An isoleucine sits in the middle of this site, on a strand where it offers a binder both a hydrophobic side chain and a backbone to hydrogen bond with. The target is a CheW-like domain-containing protein from Sulfoacidibacillus, and the binder is a nanobody. All structures and binding outcomes here are computed, not measured.

Target: MKVVIYRVGQNQYATPVESIQSIERMLPIRPVPGAAAHVLGVANLRGSVIAVSDLRKVLNVEEQAFTPESRLLISNGNGYVVDEALDIADCADDAWEHVGEQKVWQRGDQLIVWEDLQA

Starting nanobody: QVQLVESGGGLVQPGGSLRLSCAASGFAIEFYYMTWVRQAPGKGPEWIATIDVDGDARYADSTKGRFTISRDNAKNTLYLQMTSLKPEDTALYYCARSLGLSEPFPYVEYRGPGTQVTVSS

Structure prediction before any mutation:
């Protein structure tokens, strides 16, 4: 299967390409009062209003400032901020190993964690 | 099965023009970011242009004003119109389906084998 590989904090994650509608540069985000802590607000993606969530907060990773490398992963009409979008790669279905509650893929010297943005 | 097949490359004199075509099959191009990338011998890939799902185009500075990306959704075909060609435009040109407009390297899901453009006297 094809996966998008991205970085959040110090860790690398993979999500199936089928689940990703696009990878966008950071958009202007308007905060929404009363939203959950991980929701940064809303943005306008080509005329559609999308909710934007911070994957650092969703994954309980230390918050970092946005950089020019920051990207939005668009999945199921929602935006997810990641610290860097790294690659699109082919991954064998049997490459994933369970380590505790996580599925992981040893790709050379990189350890990549499965993340289903729709779960 | 997704396939992309480029055509229209060849030998052309400096100042000349070419139109590259990319026939797509296995998907409808109107629902995806479609991208042209080129690679000169001994160099890394260079992003040229991307057309988004709304038909809006973005161009690299090196080719802006000389190259035009377009598509024909009924023929499922992507085009690159090249004008005012220079020797430094000599490269293998690839059509690609990509996930976005991220510069300098759009995230490429699929690409074709490429078509050679050679600009020489």
């Amino acid at each position: 299967m094809k996966v998008v590989i991205y970085r959040v904090g110090q860790n690398q994650y993979a999500t199936p390409v089928e689940s990703i509608q696009s990878i966008e540069r950071m958009l202007p985000i308007r905060p929404v009062p009363g939203a959950a802590a991980h929701v940064l607000g809303v943005a306008n993606l080509r005329g559609s209003v999308i909710a934007v969530s911070d994957l650092r907060k969703v994954l309980n990773v230390e918050e970092q400032a946005f950089t020019p490398e920051s990207r939005l992963l668009i999945s199921n009409g929602n935006g997810y901020v990641v610290d860097e979008a790294l690659d699109i790669a082919d991954c064998a279905d049997d490459a994933w190993e369970h380590v505790g509650e996580q599925k992981v893929w040893q790709r050379g010297d990189q350890l990549i964690v499965w993340e289903d943005l729709q779960a | 099965q997704v396939q992309l097949v480029e055509s229209g490359g060849g030998l052309v004199q400096p100042g000349g023009s070419l139109r590259l075509s990319c026939a797509a099959s296995g998907f409808a191009i109107e629902f995806y970011y479609m991208t042209w990338v080129r690679q000169a011998p001994g160099k890394g890939p260079e992003w040229i242009a991307t057309i988004d799902v709304d038909g809006d185009a973005r161009y690299a500075d090196s080719t802006k004003g000389r190259f035009t990306i377009s598509r024909d959704n009924a023929k499922n075909t992507l085009y690159l119109q090249m004008t005012s060609l220079k020797p430094e435009d000599t490269a293998l040109y690839y059509c690609a389906r990509s996930l976005g407009l991220s510069e300098p390297f759009p995230y490429v899901e699929y690409r074709g084998p490429g078509t050679q453009v050679t600009v020489s006297s």

Numbering runs sequentially along each chain, with no antibody scheme. That isoleucine is target I23, which pairs backbones with binder L99. The starting nanobody is the current lead until a mutant beats it, and each mutant is built on the current lead.

The V53P variant, in CDR2, is predicted to bind about as well as the current lead. Valine only grazes target R46, while proline rests against it. The closer contact brings no clear benefit, so V53 stays.

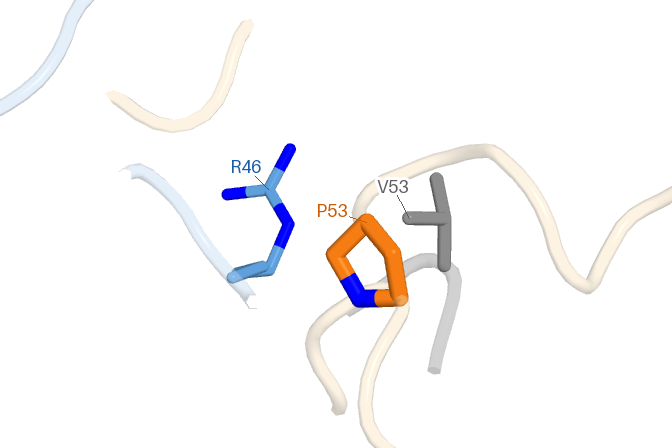
V53P beside target R46, with the old side chain gray, the new one orange and target residues blue. In every panel, a dashed line is a polar contact in that particular model; the text follows the consensus of the predictions, so the two can differ.

Following Y107V in CDR3, the nanobody is expected to bind less tightly. Tyrosine lies against target I23, A85 and I88, and valine is probably too short to cover that hydrophobic surface. The mutant cannot be placed reliably, so that reading is tentative.

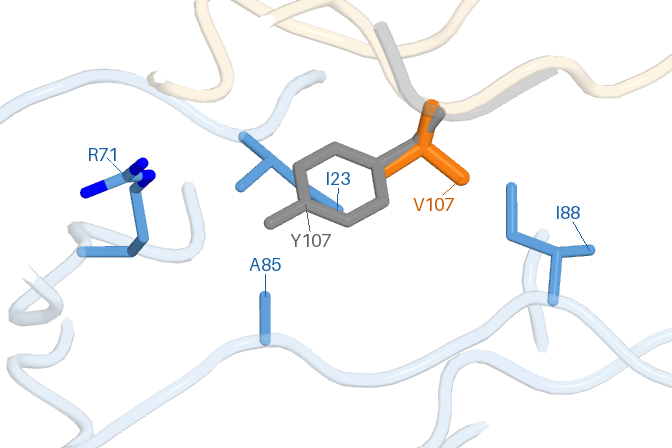
Y107V laid onto the earlier design's pose, with target I23, R71, A85 and I88.

For E109V in CDR3, the predicted effect on binding is favorable. Both side chains contact target V17, but valine plausibly suits that nonpolar neighbor better than a carboxylate does. Elsewhere, binder R97 gains a salt bridge and Y110 a hydrogen bond to target E18, while L99 reaches target I20. The edit is kept.

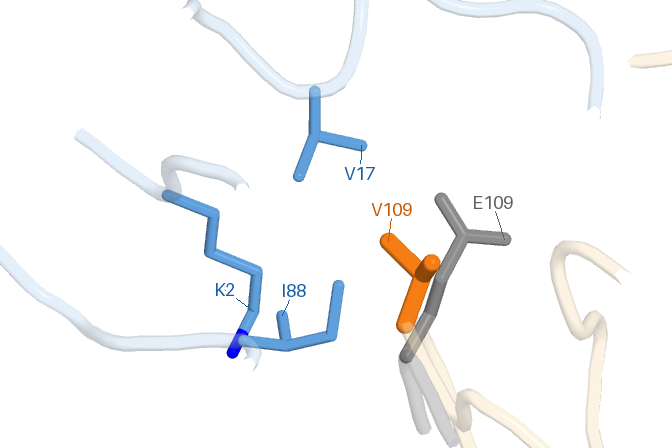
E109V with target K2, V17 and I88.

If Y33Q is made in CDR1, the current lead is predicted to remain the far better binder. Tyrosine sits against target S22, E24 and R46 and hydrogen bonds to E24 and R46. Glutamine can hydrogen bond too, but presumably lacks the ring's reach and flat face. The mutant has no dependable pose to check this against.

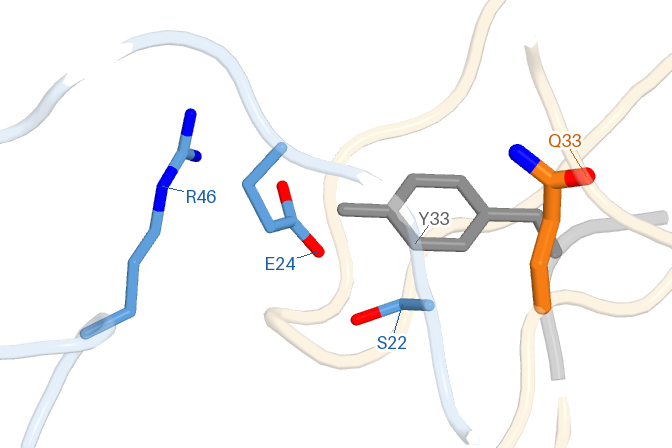
Y33Q with target S22, E24 and R46.

The R58I variant, in CDR2, is expected to roughly match the current lead. Neither side chain keeps a stable hold on the target. Binder Y107 gains a hydrogen bond to target R71, while R97 loses its bridge to target E18 and L99 leaves target I20. These shifts may offset each other, and R58 stays.

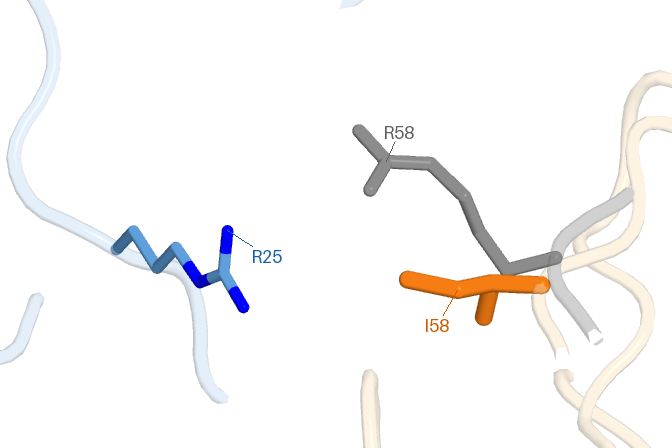
R58I with target R25.

Following L101Y in CDR3, modelled binding is tighter. Leucine just brushes target R25, tyrosine makes no lasting contact, and binder R97 loses its bridge to target E18. The contacts don't explain the gain, but the edit carries forward.

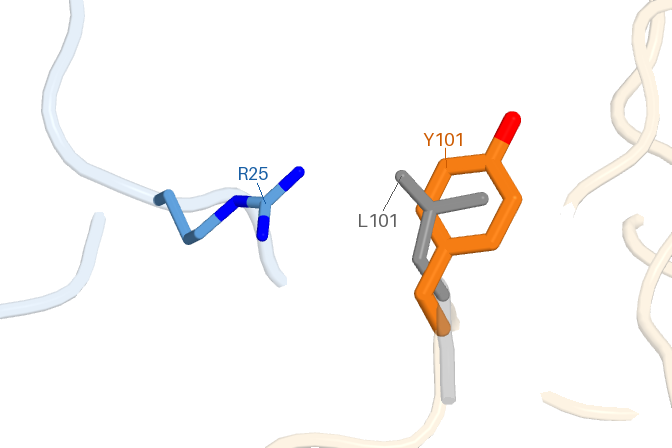
L101Y with target R25.

For V108Y in CDR3, the computed effect on binding is unfavorable. Valine skims target I88, whereas tyrosine finds no regular partner. Binder R97 regains its bridge to target E18, but Y107 comes off target I23, so the extra bulk may disturb the neighboring ring. V108 stays.

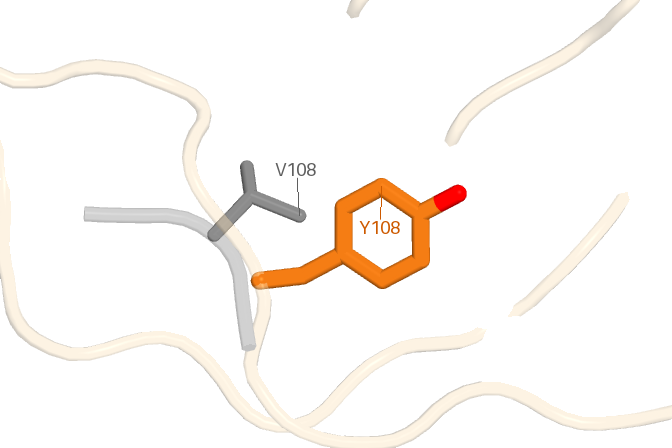
V108Y, with no target residue near enough to draw.

If S102G is made in CDR3, the mutant is predicted to outperform the current lead. Neither residue consistently touches the target, so the contacts offer no explanation. Glycine allows backbone angles that are awkward for serine, which might ease the loop into place. This mutant becomes the current lead.

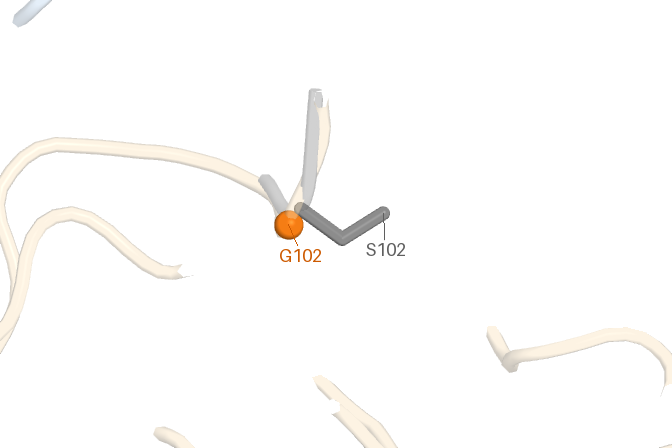
S102G, with no target residue near enough to draw.

The E103Y variant, in CDR3, is expected to bind far less tightly than the current lead. Glutamate forms a salt bridge with target R25 and a backbone hydrogen bond to target R71. Tyrosine keeps neither, and binder F105 also leaves target A85 and L86, suggesting that this whole stretch of loop is disturbed.

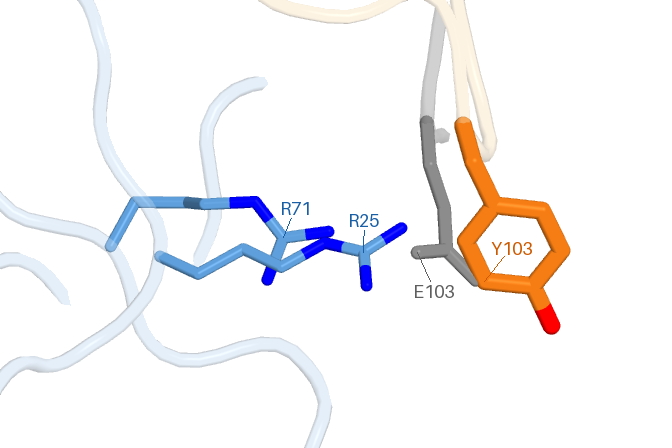
E103Y with target R25 and R71.

Following V109L, predicted binding is much weaker. Leucine still contacts target V17, but binder L99 loses target I20. Since valine also beats glutamate here, the likely preference is for a compact hydrophobic residue, with longer side chains getting in the way of neighboring contacts.

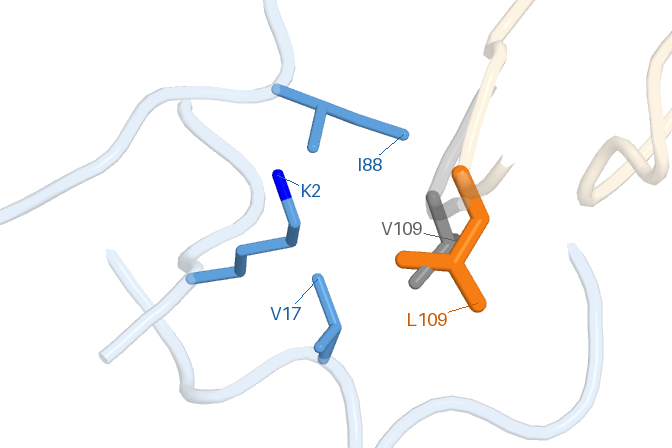
V109L with target K2, V17 and I88.

For L99K in CDR3, the modelled effect on binding is strongly unfavorable. Lysine keeps the backbone pairing and the packing on target I23 and I88, reaches V17, and trades packing on I20 for a hydrogen bond to its backbone. Binder F105 loses target A85. Putting a charge among these nonpolar side chains probably costs more than the new bond repays.

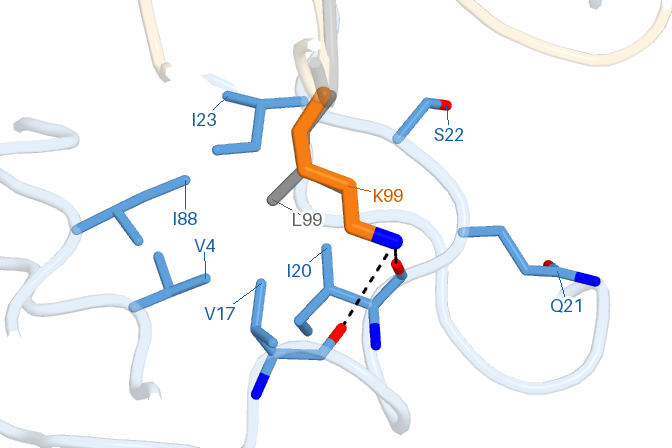
L99K with target V4, V17, I20, I23 and I88.

If L99F and P104V are made together in CDR3, the current lead is predicted to be overtaken. Phenylalanine keeps leucine's contacts and adds target V4, V17, Q21 and S22, apparently filling the patch more fully. Proline only grazes target R71 and A85, while valine lies against target E24 and R25 and makes a backbone hydrogen bond to R71.

Around them, binder Y33 gains packing on target E24, F105 meets target I23, and R97 bridges to target E18 again. Binder R58 no longer sits near the like charge of target R25, though E103 gives up its bonds to target R25 and R71. Both edits are kept, and neither can be credited alone.

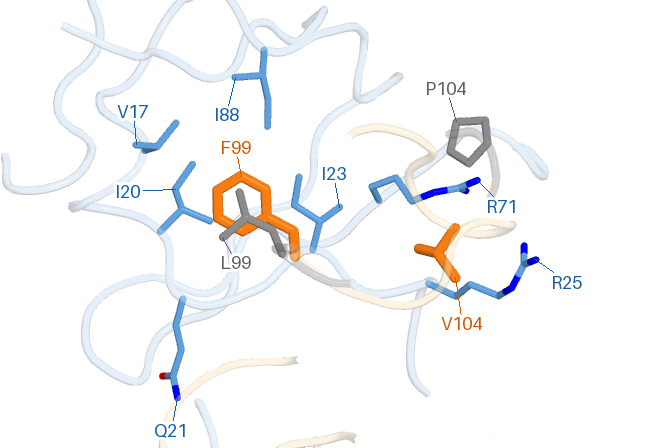
L99F and P104V with target V17, I20, Q21, I23, R25, R71 and I88.

The G100N variant, in CDR3, is predicted to bind far more weakly than the current lead. Glycine hardly meets target I23, while asparagine hydrogen bonds to its backbone. Binder P106 gains target D87, and Y107 gains target I23 and R71, but V104 loses target E24, R25 and R71. Making room for a side chain seems to rearrange the loop at a net cost.

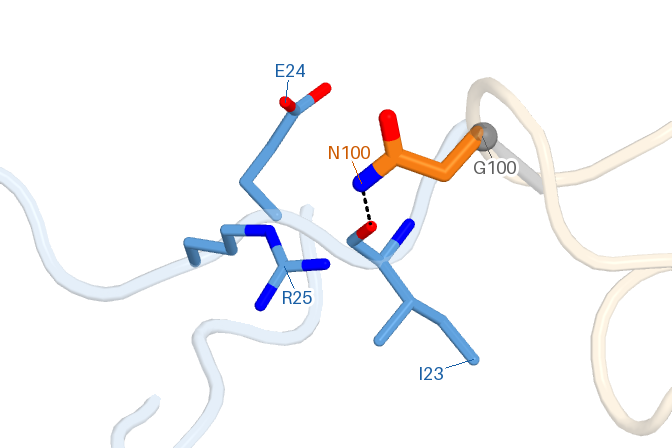
G100N with target I23, E24 and R25.

Following Y33K, the nanobody is expected to bind much less tightly. Lysine forms a salt bridge with target E24, but gives up the ring's packing and brings positive charge near target R46. Binder D52 gains a bridge to that arginine, while V104 loses its contacts. Together with Y33Q, this suggests that a flexible polar side chain cannot replace the tyrosine.

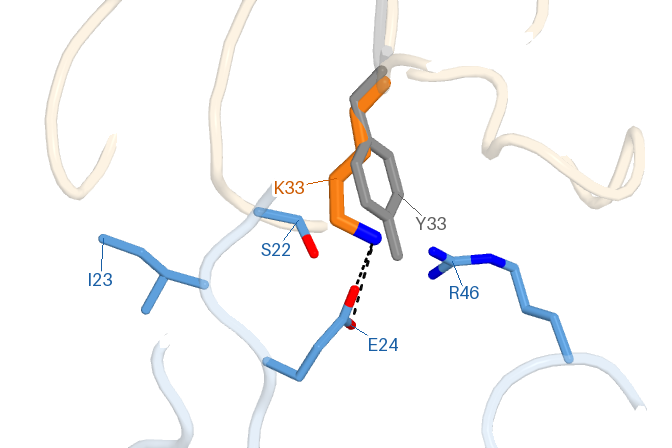
Y33K with target S22, I23, E24 and R46.

For F99N, the predicted effect on binding is strongly unfavorable. Asparagine retains the pairing and packing with target I23 and hydrogen bonds to the backbone of target I20, but leaves the rest of the patch. Binder Y33 also loses packing on target E24 and R46, as does V53 on R46. As with lysine, a polar bond appears a poor trade for hydrophobic contact.

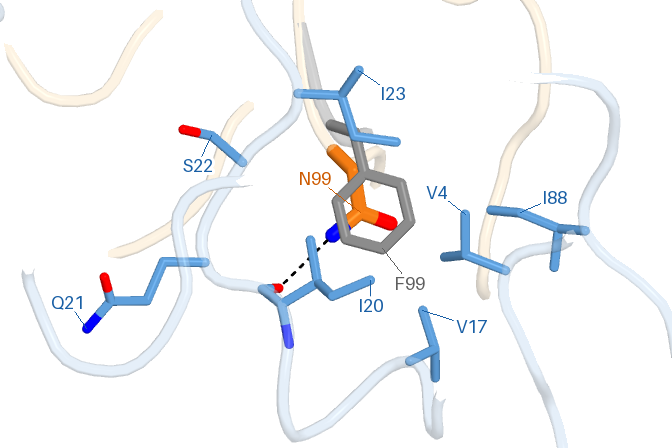
F99N with target V4, V17, I20, I23 and I88.

If F105M is made in CDR3, the current lead is expected to stay far ahead. Phenylalanine spans target I23, A85, D87 and I88, of which methionine keeps only I23 and A85. Binder Y107 picks up target L86, but V104 loses target E24 and V109 loses target I88. The ring's shape probably matters beyond simple hydrophobicity.

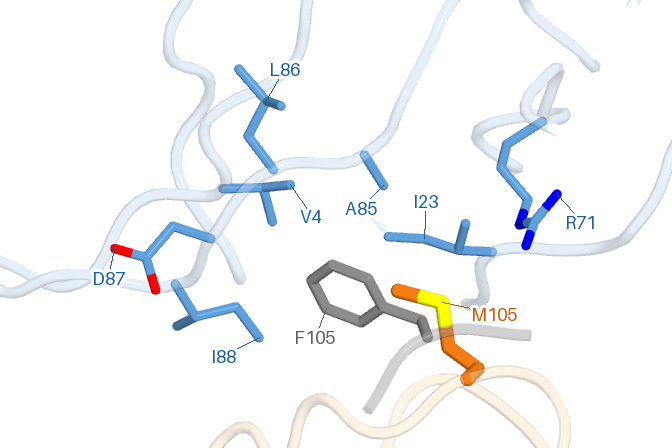
F105M with target I23, A85, L86, D87 and I88.

The variant with F99L and Y107L is predicted to bind far less tightly than the current lead. L99 keeps the backbone pairing but covers only target I23 and I88. L107 just grazes target I88, where tyrosine rests on both D87 and I88. Binder P106 gains target D87, while Y33, V53 and V104 lose contacts with target E24, R46 and R71, respectively. Lost aromatic surface is a likely cause, though each edit's share is unknown.

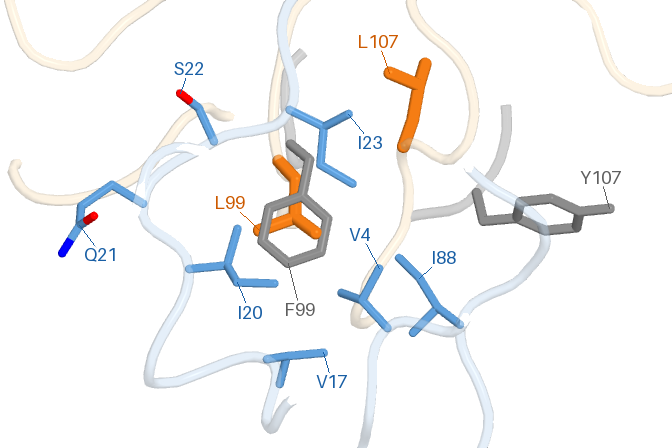
F99L and Y107L with target V4, V17, I20, I23 and I88.

The best design overall carries L99F, L101Y, S102G, P104V and E109V. It has a confidently modelled interface and is predicted to bind far better than the start.

Final nanobody: QVQLVESGGGLVQPGGSLRLSCAASGFAIEFYYMTWVRQAPGKGPEWIATIDVDGDARYADSTKGRFTISRDNAKNTLYLQMTSLKPEDTALYYCARSFGYGEVFPYVVYRGPGTQVTVSS

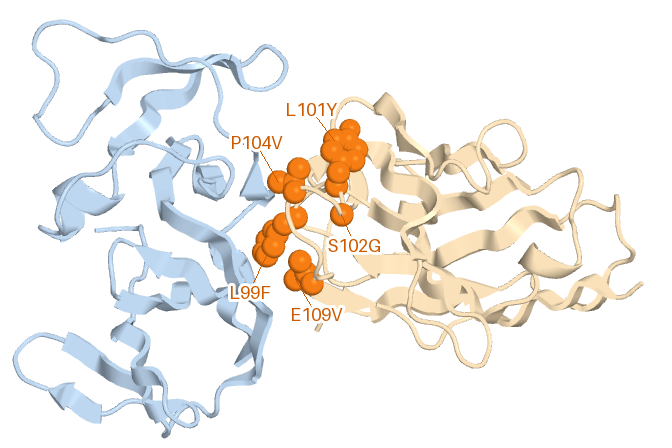
The final complex, with the target pale blue, the binder pale orange and side chains that differ from the start as orange spheres.

The predictions favor a binder that pairs with the backbone of target I23 and covers the hydrophobic surface around target I23 and I88 with aromatic rings, here F99, F105 and Y107. Beside these, they favor a compact valine at binder position 109 against target V17, and a tyrosine at 33 that both packs and hydrogen bonds with target E24 and R46. In the loop, they prefer G100, Y101, G102 and V108 despite little direct contact, along with E103 over tyrosine, while V104 is supported only in combination with F99.

They disfavor polar or charged residues at binder position 99, replacing the interface rings with nonaromatic side chains, and added bulk at 100, 108 or 109. Be wary of a new hydrogen bond or salt bridge that comes at the expense of packing, because on this target that trade repeatedly goes with weaker predicted binding.